Side-chain substitutions in a minibinder against a Planococcaceae cytotoxin

One lysine stood out on the surface of the target, a cytotoxin from Planococcaceae. Projecting from a helix, it offered a binder both a hydrocarbon stem to pack against and a positive tip to pair with, and the starting design, a 90-residue minibinder, used both.

Target sequence, possibly a single domain of the protein: MFELEITNKFKKSYKKFHKNEQKAVSEALKLLATAPPFQPSLRTKRIEGTKSTFEATPNINIRISWEYSQTAEQTLILRNCGHHHDLLRNP

Starting binder: QLDEEDYEIEEAMADENTSDEDFLFLVKRRLRRMLYADYARLVAAGAGDDTYSPGGLSLAQLRRILRRIAQSPEEEAADDERFRRILRAR

Predicted complex (target, then binder):
């Protein structure tokens, strides 16, 4: 199981979501931490234009950006979350 | 029980005054509770080891994960006190 670290940007973006969107993000975080990040249901891919930032897809409208920690073992850094177009502008 | 504490967790996570460190604690507390809830649902349904929850984890996977993240009574009490401190500060 991966540990999670959360950035201030992720926290601020999460708080802007409606309750049902927050629930979808939480379900995706459960999968990211427990079922390695390339599980098909998350539709994980590297974000174009980045070296090591990945996206997960909780549902058709929502994206989560994350990366592997370079300093902590088995740790994912949650960078941001947002609606699809907004996330790609600020991963 | 789960609904009331989960509601309190969500309200504290939404509070703009919650520190980054407390937000992370609340996320982890919520994830732990979601995993236990998924497990309890499958057990109550009489599920076999290969039966999956709506969250995408099987009973066997949930059992293994919950064993790995299990807390001692002392750890649980410390986390409960930290949670109550966060709620009181609101």
């Amino acid at each position: 199981m991966f540990e999670l670290e959360i950035t201030n940007k992720f926290k601020k973006s999460y708080k802007k979501f409606h309750k049902n969107e927050q629930k979808a993000v939480s379900e995706a975080l459960k999968l990211l931490a427990t079922a390695p990040p390339f599980q098909p249901s998350l539709r994980t891919k590297r974000i174009e234009g980045t070296k090591s930032t990945f996206e997960a897809t909780p549902n058709i409208n929502i994206r989560i950006s994350w990366e592997y920690s370079q300093t902590a073992e088995q740790t994912l850094i949650l960078r941001n979350c947002g609606h699809h177009h907004d996330l790609l502008r600020n991963p | 029980q789960l609904d009331e504490e989960d509601y309190e967790i969500e309200e504290a996570m939404a509070d703009e005054n919650t520190s980054d460190e407390d937000f992370l604690f609340l996320v982890k507390r919520r994830l732990r509770r979601m995993l236990y809830a998924d497990y309890a649902r499958l057990v109550a349904a009489g599920a076999g080891d290969d039966t999956y929850s709506p969250g995408g984890l099987s009973l066997a996977q949930l059992r293994r994960i919950l064993r790995r993240i299990a807390q001692s009574p002392e750890e649980e009490a410390a986390d409960d006190e930290r949670f109550r401190r966060i709620l009181r500060a609101r």

All structures and outcomes here were computed rather than measured, and real binding may differ.

That lysine, target Lys30, lay against Leu31, Met34 and Leu35 of the binder's second helix and formed a salt bridge with its Asp38. From the same helix, Phe23 nestled among target Ile6, Phe10, Lys11, Tyr14 and Lys15, while Lys28 paired with target Glu3. The binder's first and third helices added further contacts. Each design below was compared with the parent, meaning the best design up to that point.

Design 1. Leu2Tyr was predicted to strengthen binding greatly. In the loop at the binder's amino terminus, leucine had made no lasting contact with the target, and tyrosine only grazed target Lys23. An aromatic ring can lie favorably along a lysine, but so faint a contact did not explain so large a gain. Tyr2 was carried forward.

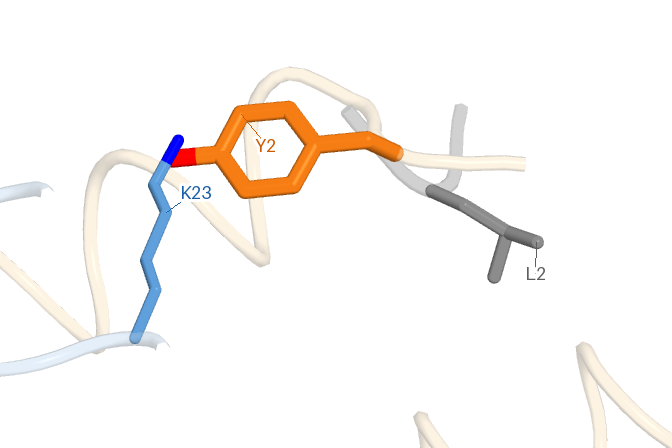
Leu2Tyr near target Lys23, with the old binder laid onto the new pose, the old side chain in gray, the new one in orange and the target residue in blue. Throughout, dashed lines are the polar contacts of just the one model drawn; the text goes by what most predictions agree on, which may be fewer bonds.

Design 2. Glu16Asp + Glu21Ala left predicted affinity about the same, and the parent was kept. Loop position 16 brushed target Lys15 with either acid, while position 21, in the second helix, had no persistent partner before or after. Binder Leu24 picked up packing against target Leu4, without evident benefit.

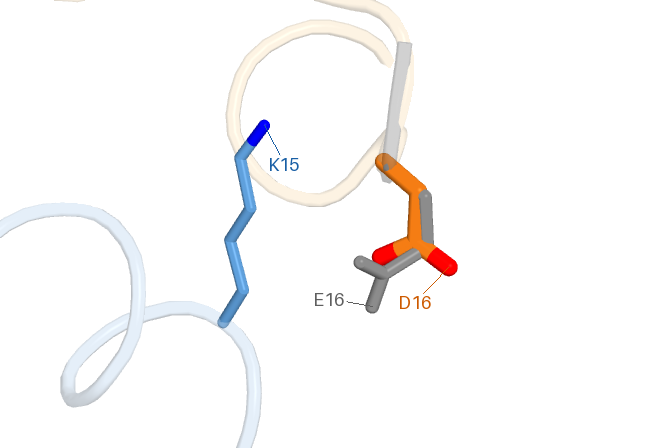
Glu16Asp beside target Lys15.

Design 3. With Leu57His, predicted affinity was much higher. This loop leucine had only skimmed target Thr34, whereas histidine hydrogen-bonded to it and packed against target Lys30. The backbone of nearby binder Gly55 also gained a hydrogen bond to Lys30. A flat ring with polar nitrogens probably suited this partly polar surface better than a purely hydrocarbon side chain. This design became the parent.

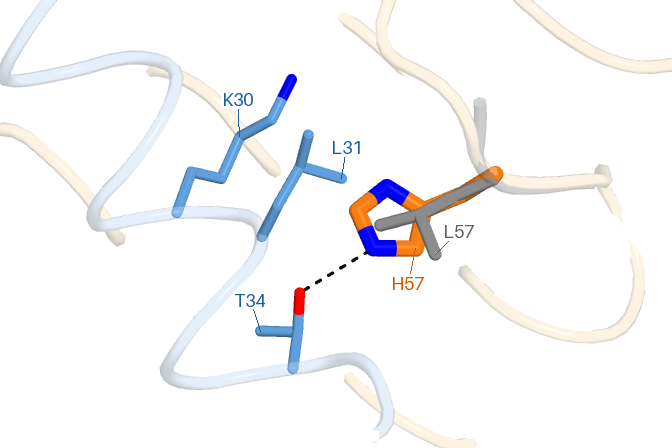
Leu57His with target Lys30, Leu31 and Thr34.

Design 4. Arg68Glu was neither favored nor disfavored by the calculation. In the third helix, arginine had scarcely reached target Met1, while glutamate packed against it and hydrogen-bonded to its backbone. Elsewhere, the salt bridge from binder Glu10 to target Lys23 was lost, which may have offset the local gain. The parent stayed as it was.

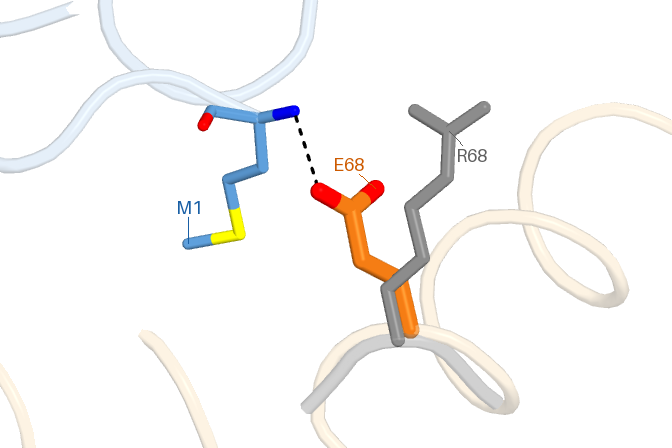
Arg68Glu next to target Met1.

Design 5. Phe23Tyr was predicted to weaken binding severely. Phenylalanine had filled the space lined by target Ile6, Phe10, Lys11, Tyr14 and Lys15. The variant could not be placed reliably on the target, so its contacts were unknown, and it was dropped. The added hydroxyl may have found neither room nor a hydrogen-bonding partner in that largely nonpolar space.

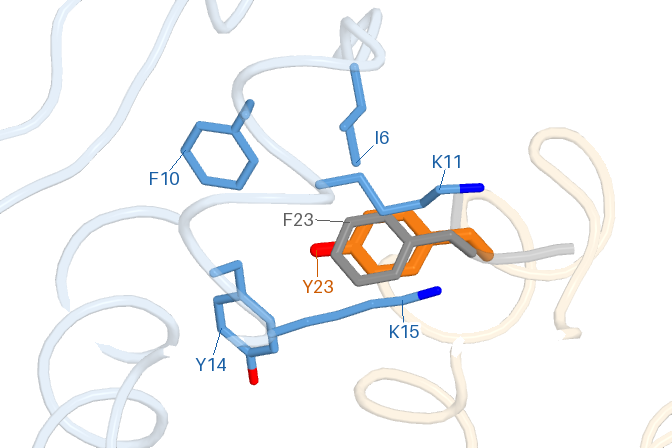
Phe23Tyr among target Ile6, Phe10, Lys11, Tyr14 and Lys15.

Design 6. The calculation strongly disfavored Lys28Ile. Lysine had reached from the second helix to form a salt bridge with Glu3 on a target strand, something a short, uncharged isoleucine cannot do. No dependable arrangement of the complex emerged, so loss of the charge pair was a plausible but unconfirmed cause. Lys28 was retained.

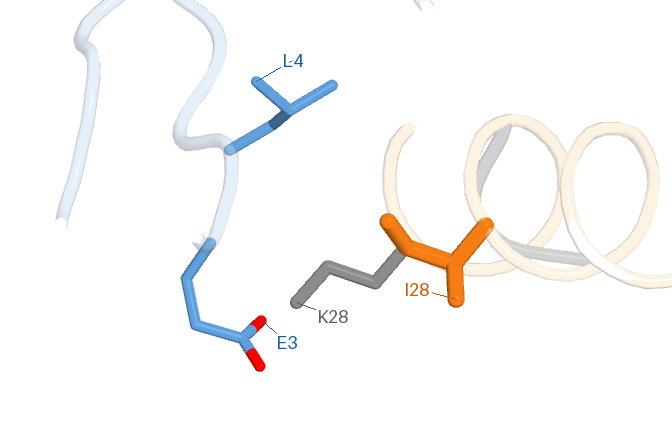
Lys28Ile near target Glu3 and Leu4, with the variant laid onto the earlier design's pose.

Design 7. Glu16Pro + Ile65Tyr gave much lower predicted affinity and was set aside. Proline, like glutamate, only brushed target Lys15. In the third helix, tyrosine kept isoleucine's packing against target Thr34, hydrogen-bonded to that residue's backbone and reached target Met1. However, binder Gly55 lost its hydrogen bond to target Lys30, Glu10 its salt bridge to target Lys23, and Asp20 its packing against target Asn8. Either a stiffened loop or the bulky ring could have shifted the binder, and this design could not separate the two.

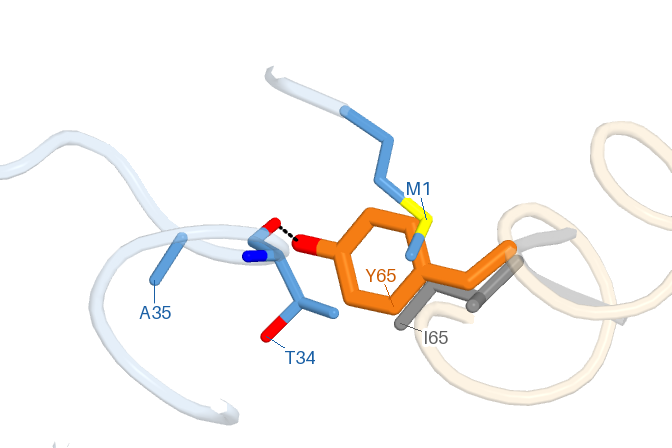
Ile65Tyr with target Met1, Thr34 and Ala35.

Design 8. For Met34Thr, predicted affinity was far lower than the parent's. Methionine had stretched across Ser26, Glu27 and Lys30 on the target helix, but threonine reached only Lys30. Binder Leu31 also lost its packing against target Leu29, Glu10 its salt bridge to target Lys23, and Thr18 a backbone hydrogen bond to target Lys15. The short, branched side chain apparently covered too little of this surface. Met34 stayed.

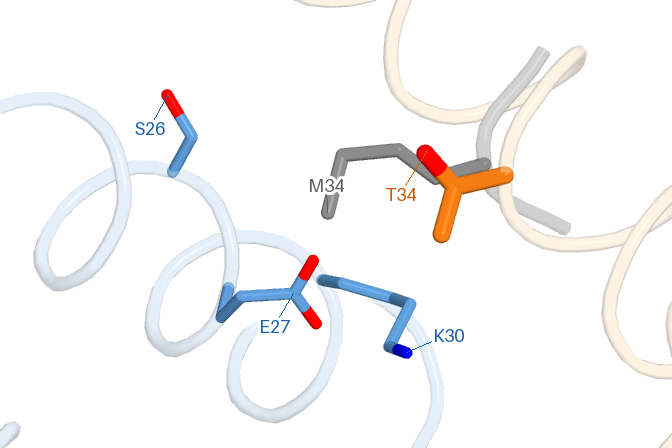
Met34Thr against target Ser26, Glu27 and Lys30.

Design 9. Met34Asn was heavily disfavored by the calculation and was not kept. Its placement was too uncertain to show what replaced methionine's packing along the target helix. Asparagine, like threonine, is shorter and more polar than methionine and less suited to a helix, and any of these properties might have mattered.

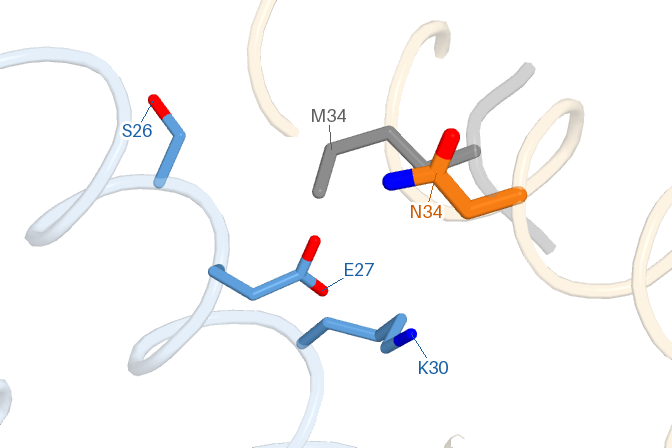
Met34Asn with target Ser26, Glu27 and Lys30.

Design 10. Arg68Ile made no appreciable difference to predicted binding. Isoleucine had the same glancing contact with target Met1 as arginine, and binder Leu24 gained packing against target Glu5. Positive, negative and nonpolar side chains had now fared alike at position 68, suggesting a tolerant position in this parent, which was kept.

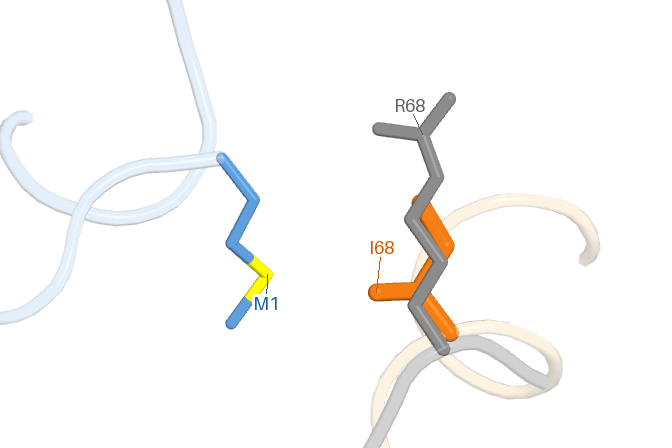
Arg68Ile beside target Met1.

Design 11. Leu24Ala + Arg68Glu was predicted to strengthen binding, and both substitutions were carried forward. In the second helix, alanine gave up most of leucine's contact with target Ile6. Glu68 again packed against target Met1 and hydrogen-bonded to its backbone, and binder Leu35 now reached Met1 too, although binder Asp20 stopped packing against target Lys11. Since Arg68Glu alone had been neutral in the same parent, Ala24 appeared to contribute, by itself or together with Glu68. Perhaps the smaller side chain let the helices settle differently on the target.

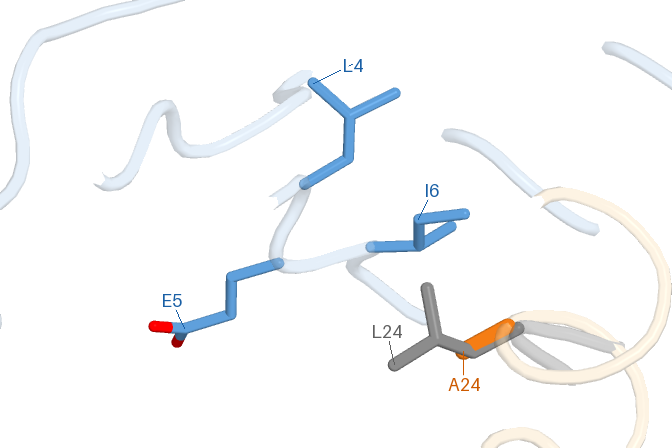
Leu24Ala alongside target Leu4, Glu5 and Ile6.

Design 12. Ile65Ser lowered predicted affinity sharply relative to the new parent and was discarded. Isoleucine had rested on target Thr34, whereas serine hardly reached either that residue or target Met1. The hydrogen bond from binder Gly55 to target Lys30 disappeared, as it had in the design containing Tyr65. A medium-sized nonpolar residue here may have helped hold the neighboring loop in place.

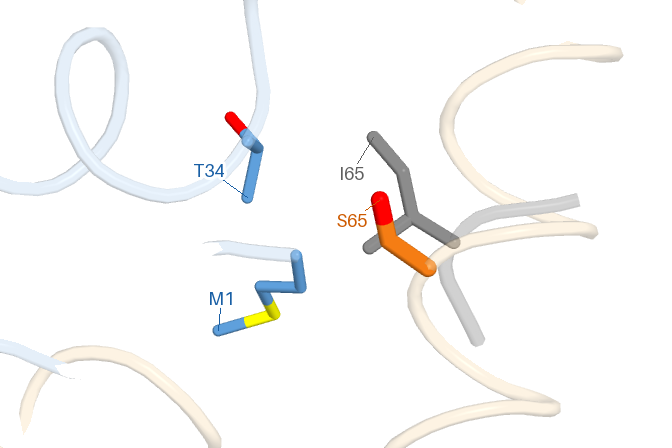
Ile65Ser near target Met1 and Thr34.

Design 13. With Ala14Leu + Asp20Lys, predicted affinity was essentially unchanged, and so the parent remained. In the first helix, alanine's light touch on target Lys15 and Gln22 gave way to leucine packing against Tyr14 and Lys15. In the second, Lys20 still lay against target Asn8 but lacked aspartate's hydrogen bond to it and salt bridge to target Lys11. Among other shifts, binder His57 gained packing against target Leu31, Glu11 lost its salt bridge to target Lys19, and Asp38 came near the like charge of target Glu27. Added packing and poorer electrostatics may have canceled out.

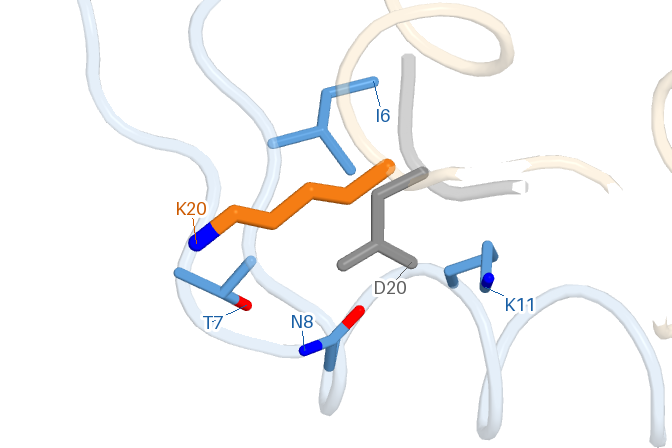
Asp20Lys with target Ile6, Thr7, Asn8 and Lys11.

Design 14. Met34Gln was predicted to weaken binding greatly and was not adopted. Glutamine hydrogen-bonded to target Ser26 and Glu27 in place of methionine's packing against them and Lys30. Binder Asp20 regained packing against target Lys11, but Leu35 lost its packing against target Met1 and Gly55 its bond to target Lys30. Because glutamine is about as long as methionine, the replacements at this position together suggested a need for nonpolar surface as well as reach.

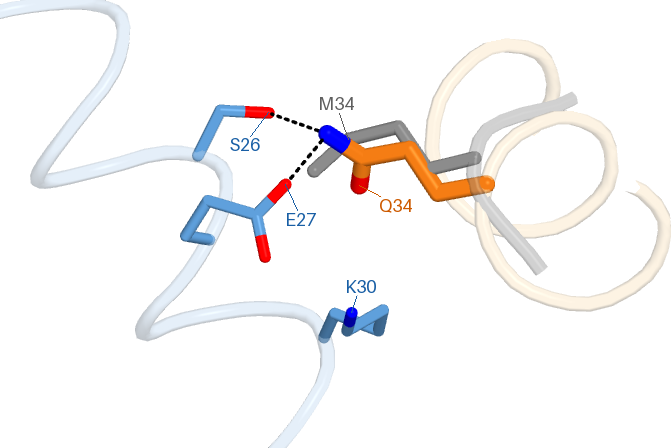
Met34Gln facing target Ser26, Glu27 and Lys30.

Design 15. Leu31Phe + Glu68Asn was strongly disfavored by the calculation, leaving the parent in place. Phenylalanine kept leucine's contacts with target Leu29 and Lys30 and added Leu4 and Ala33, while asparagine lost glutamate's hold on target Met1. Despite some new packing elsewhere, binder Met34 came away from target Ser26 and Leu35 from target Met1, and Asp20 lost its hydrogen bond to target Asn8. The larger ring may have displaced the second helix, but its effect could not be separated from that of Asn68.

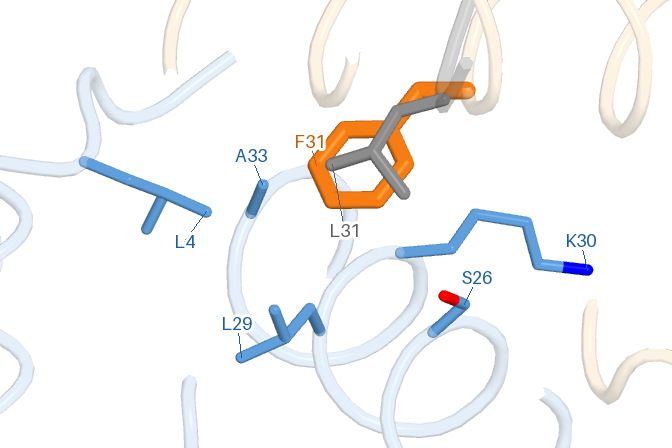
Leu31Phe among target Leu4, Ser26, Leu29, Lys30 and Ala33.

Design 16. Phe23Trp + Asp38His resulted in far lower predicted affinity and was rejected. The parent had buried Phe23 beside target Phe10 and Tyr14 and paired Asp38 with target Lys30, but no trustworthy binding geometry was found for the variant. Tryptophan may have been too large, histidine probably could not replace the negative charge, and either or both could have caused the loss.

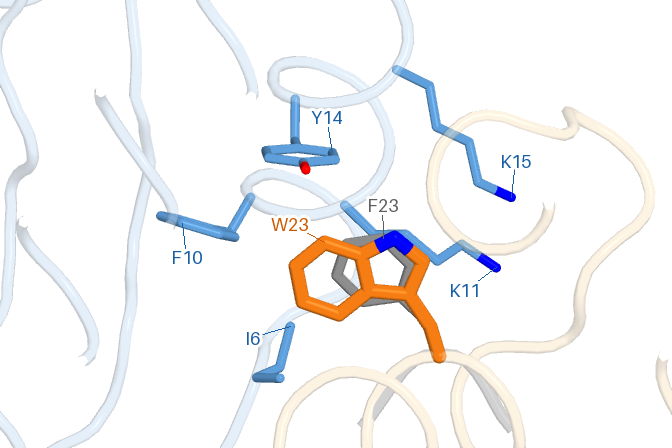
Phe23Trp with target Ile6, Phe10, Lys11, Tyr14 and Lys15.

The best design overall was design 11, which carried Leu2Tyr + Leu24Ala + Leu57His + Arg68Glu. Its predicted affinity was much higher than that of the starting binder, and its interface was modelled with confidence.

Final binder: QYDEEDYEIEEAMADENTSDEDFAFLVKRRLRRMLYADYARLVAAGAGDDTYSPGGHSLAQLRRILREIAQSPEEEAADDERFRRILRAR

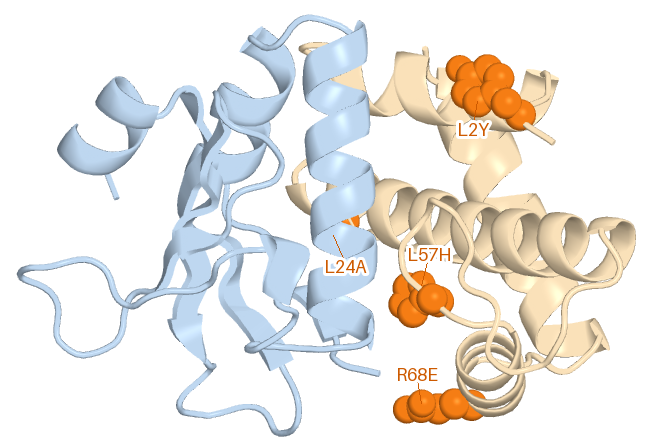
The whole final complex, with the target in pale blue, the binder in pale orange and the side chains that differ from the start as orange spheres.

Against this target, the predictions favored a binder whose second helix carried a closely fitted nonpolar face: phenylalanine at 23 beside target Phe10 and Tyr14, methionine at 34 across target Ser26, Glu27 and Lys30, and aliphatic residues at 27, 31 and 35. Complementary charges surrounded that face, with binder Lys28 meeting target Glu3 and acids at binder positions 11, 20 and 38 meeting target Lys19, Lys11 and Lys30, although none of those acids was tested alone. Around target Thr34, the favored binder residues were a hydrogen-bonding histidine at 57 and isoleucine at 65. Tyrosine at 2 was favored for unclear reasons, and alanine at 24 was favored in combination with glutamate at 68.

The changes to avoid, according to the predictions, were a hydroxyl on the ring at binder position 23, polar replacements at 34, a small polar residue at 65 and isoleucine in place of Lys28. Larger aromatics at 23, 31 and 65 were also disfavored, though only in paired substitutions. New hydrogen bonds or extra packing brought no predicted benefit in several designs that gave up existing contacts along the way.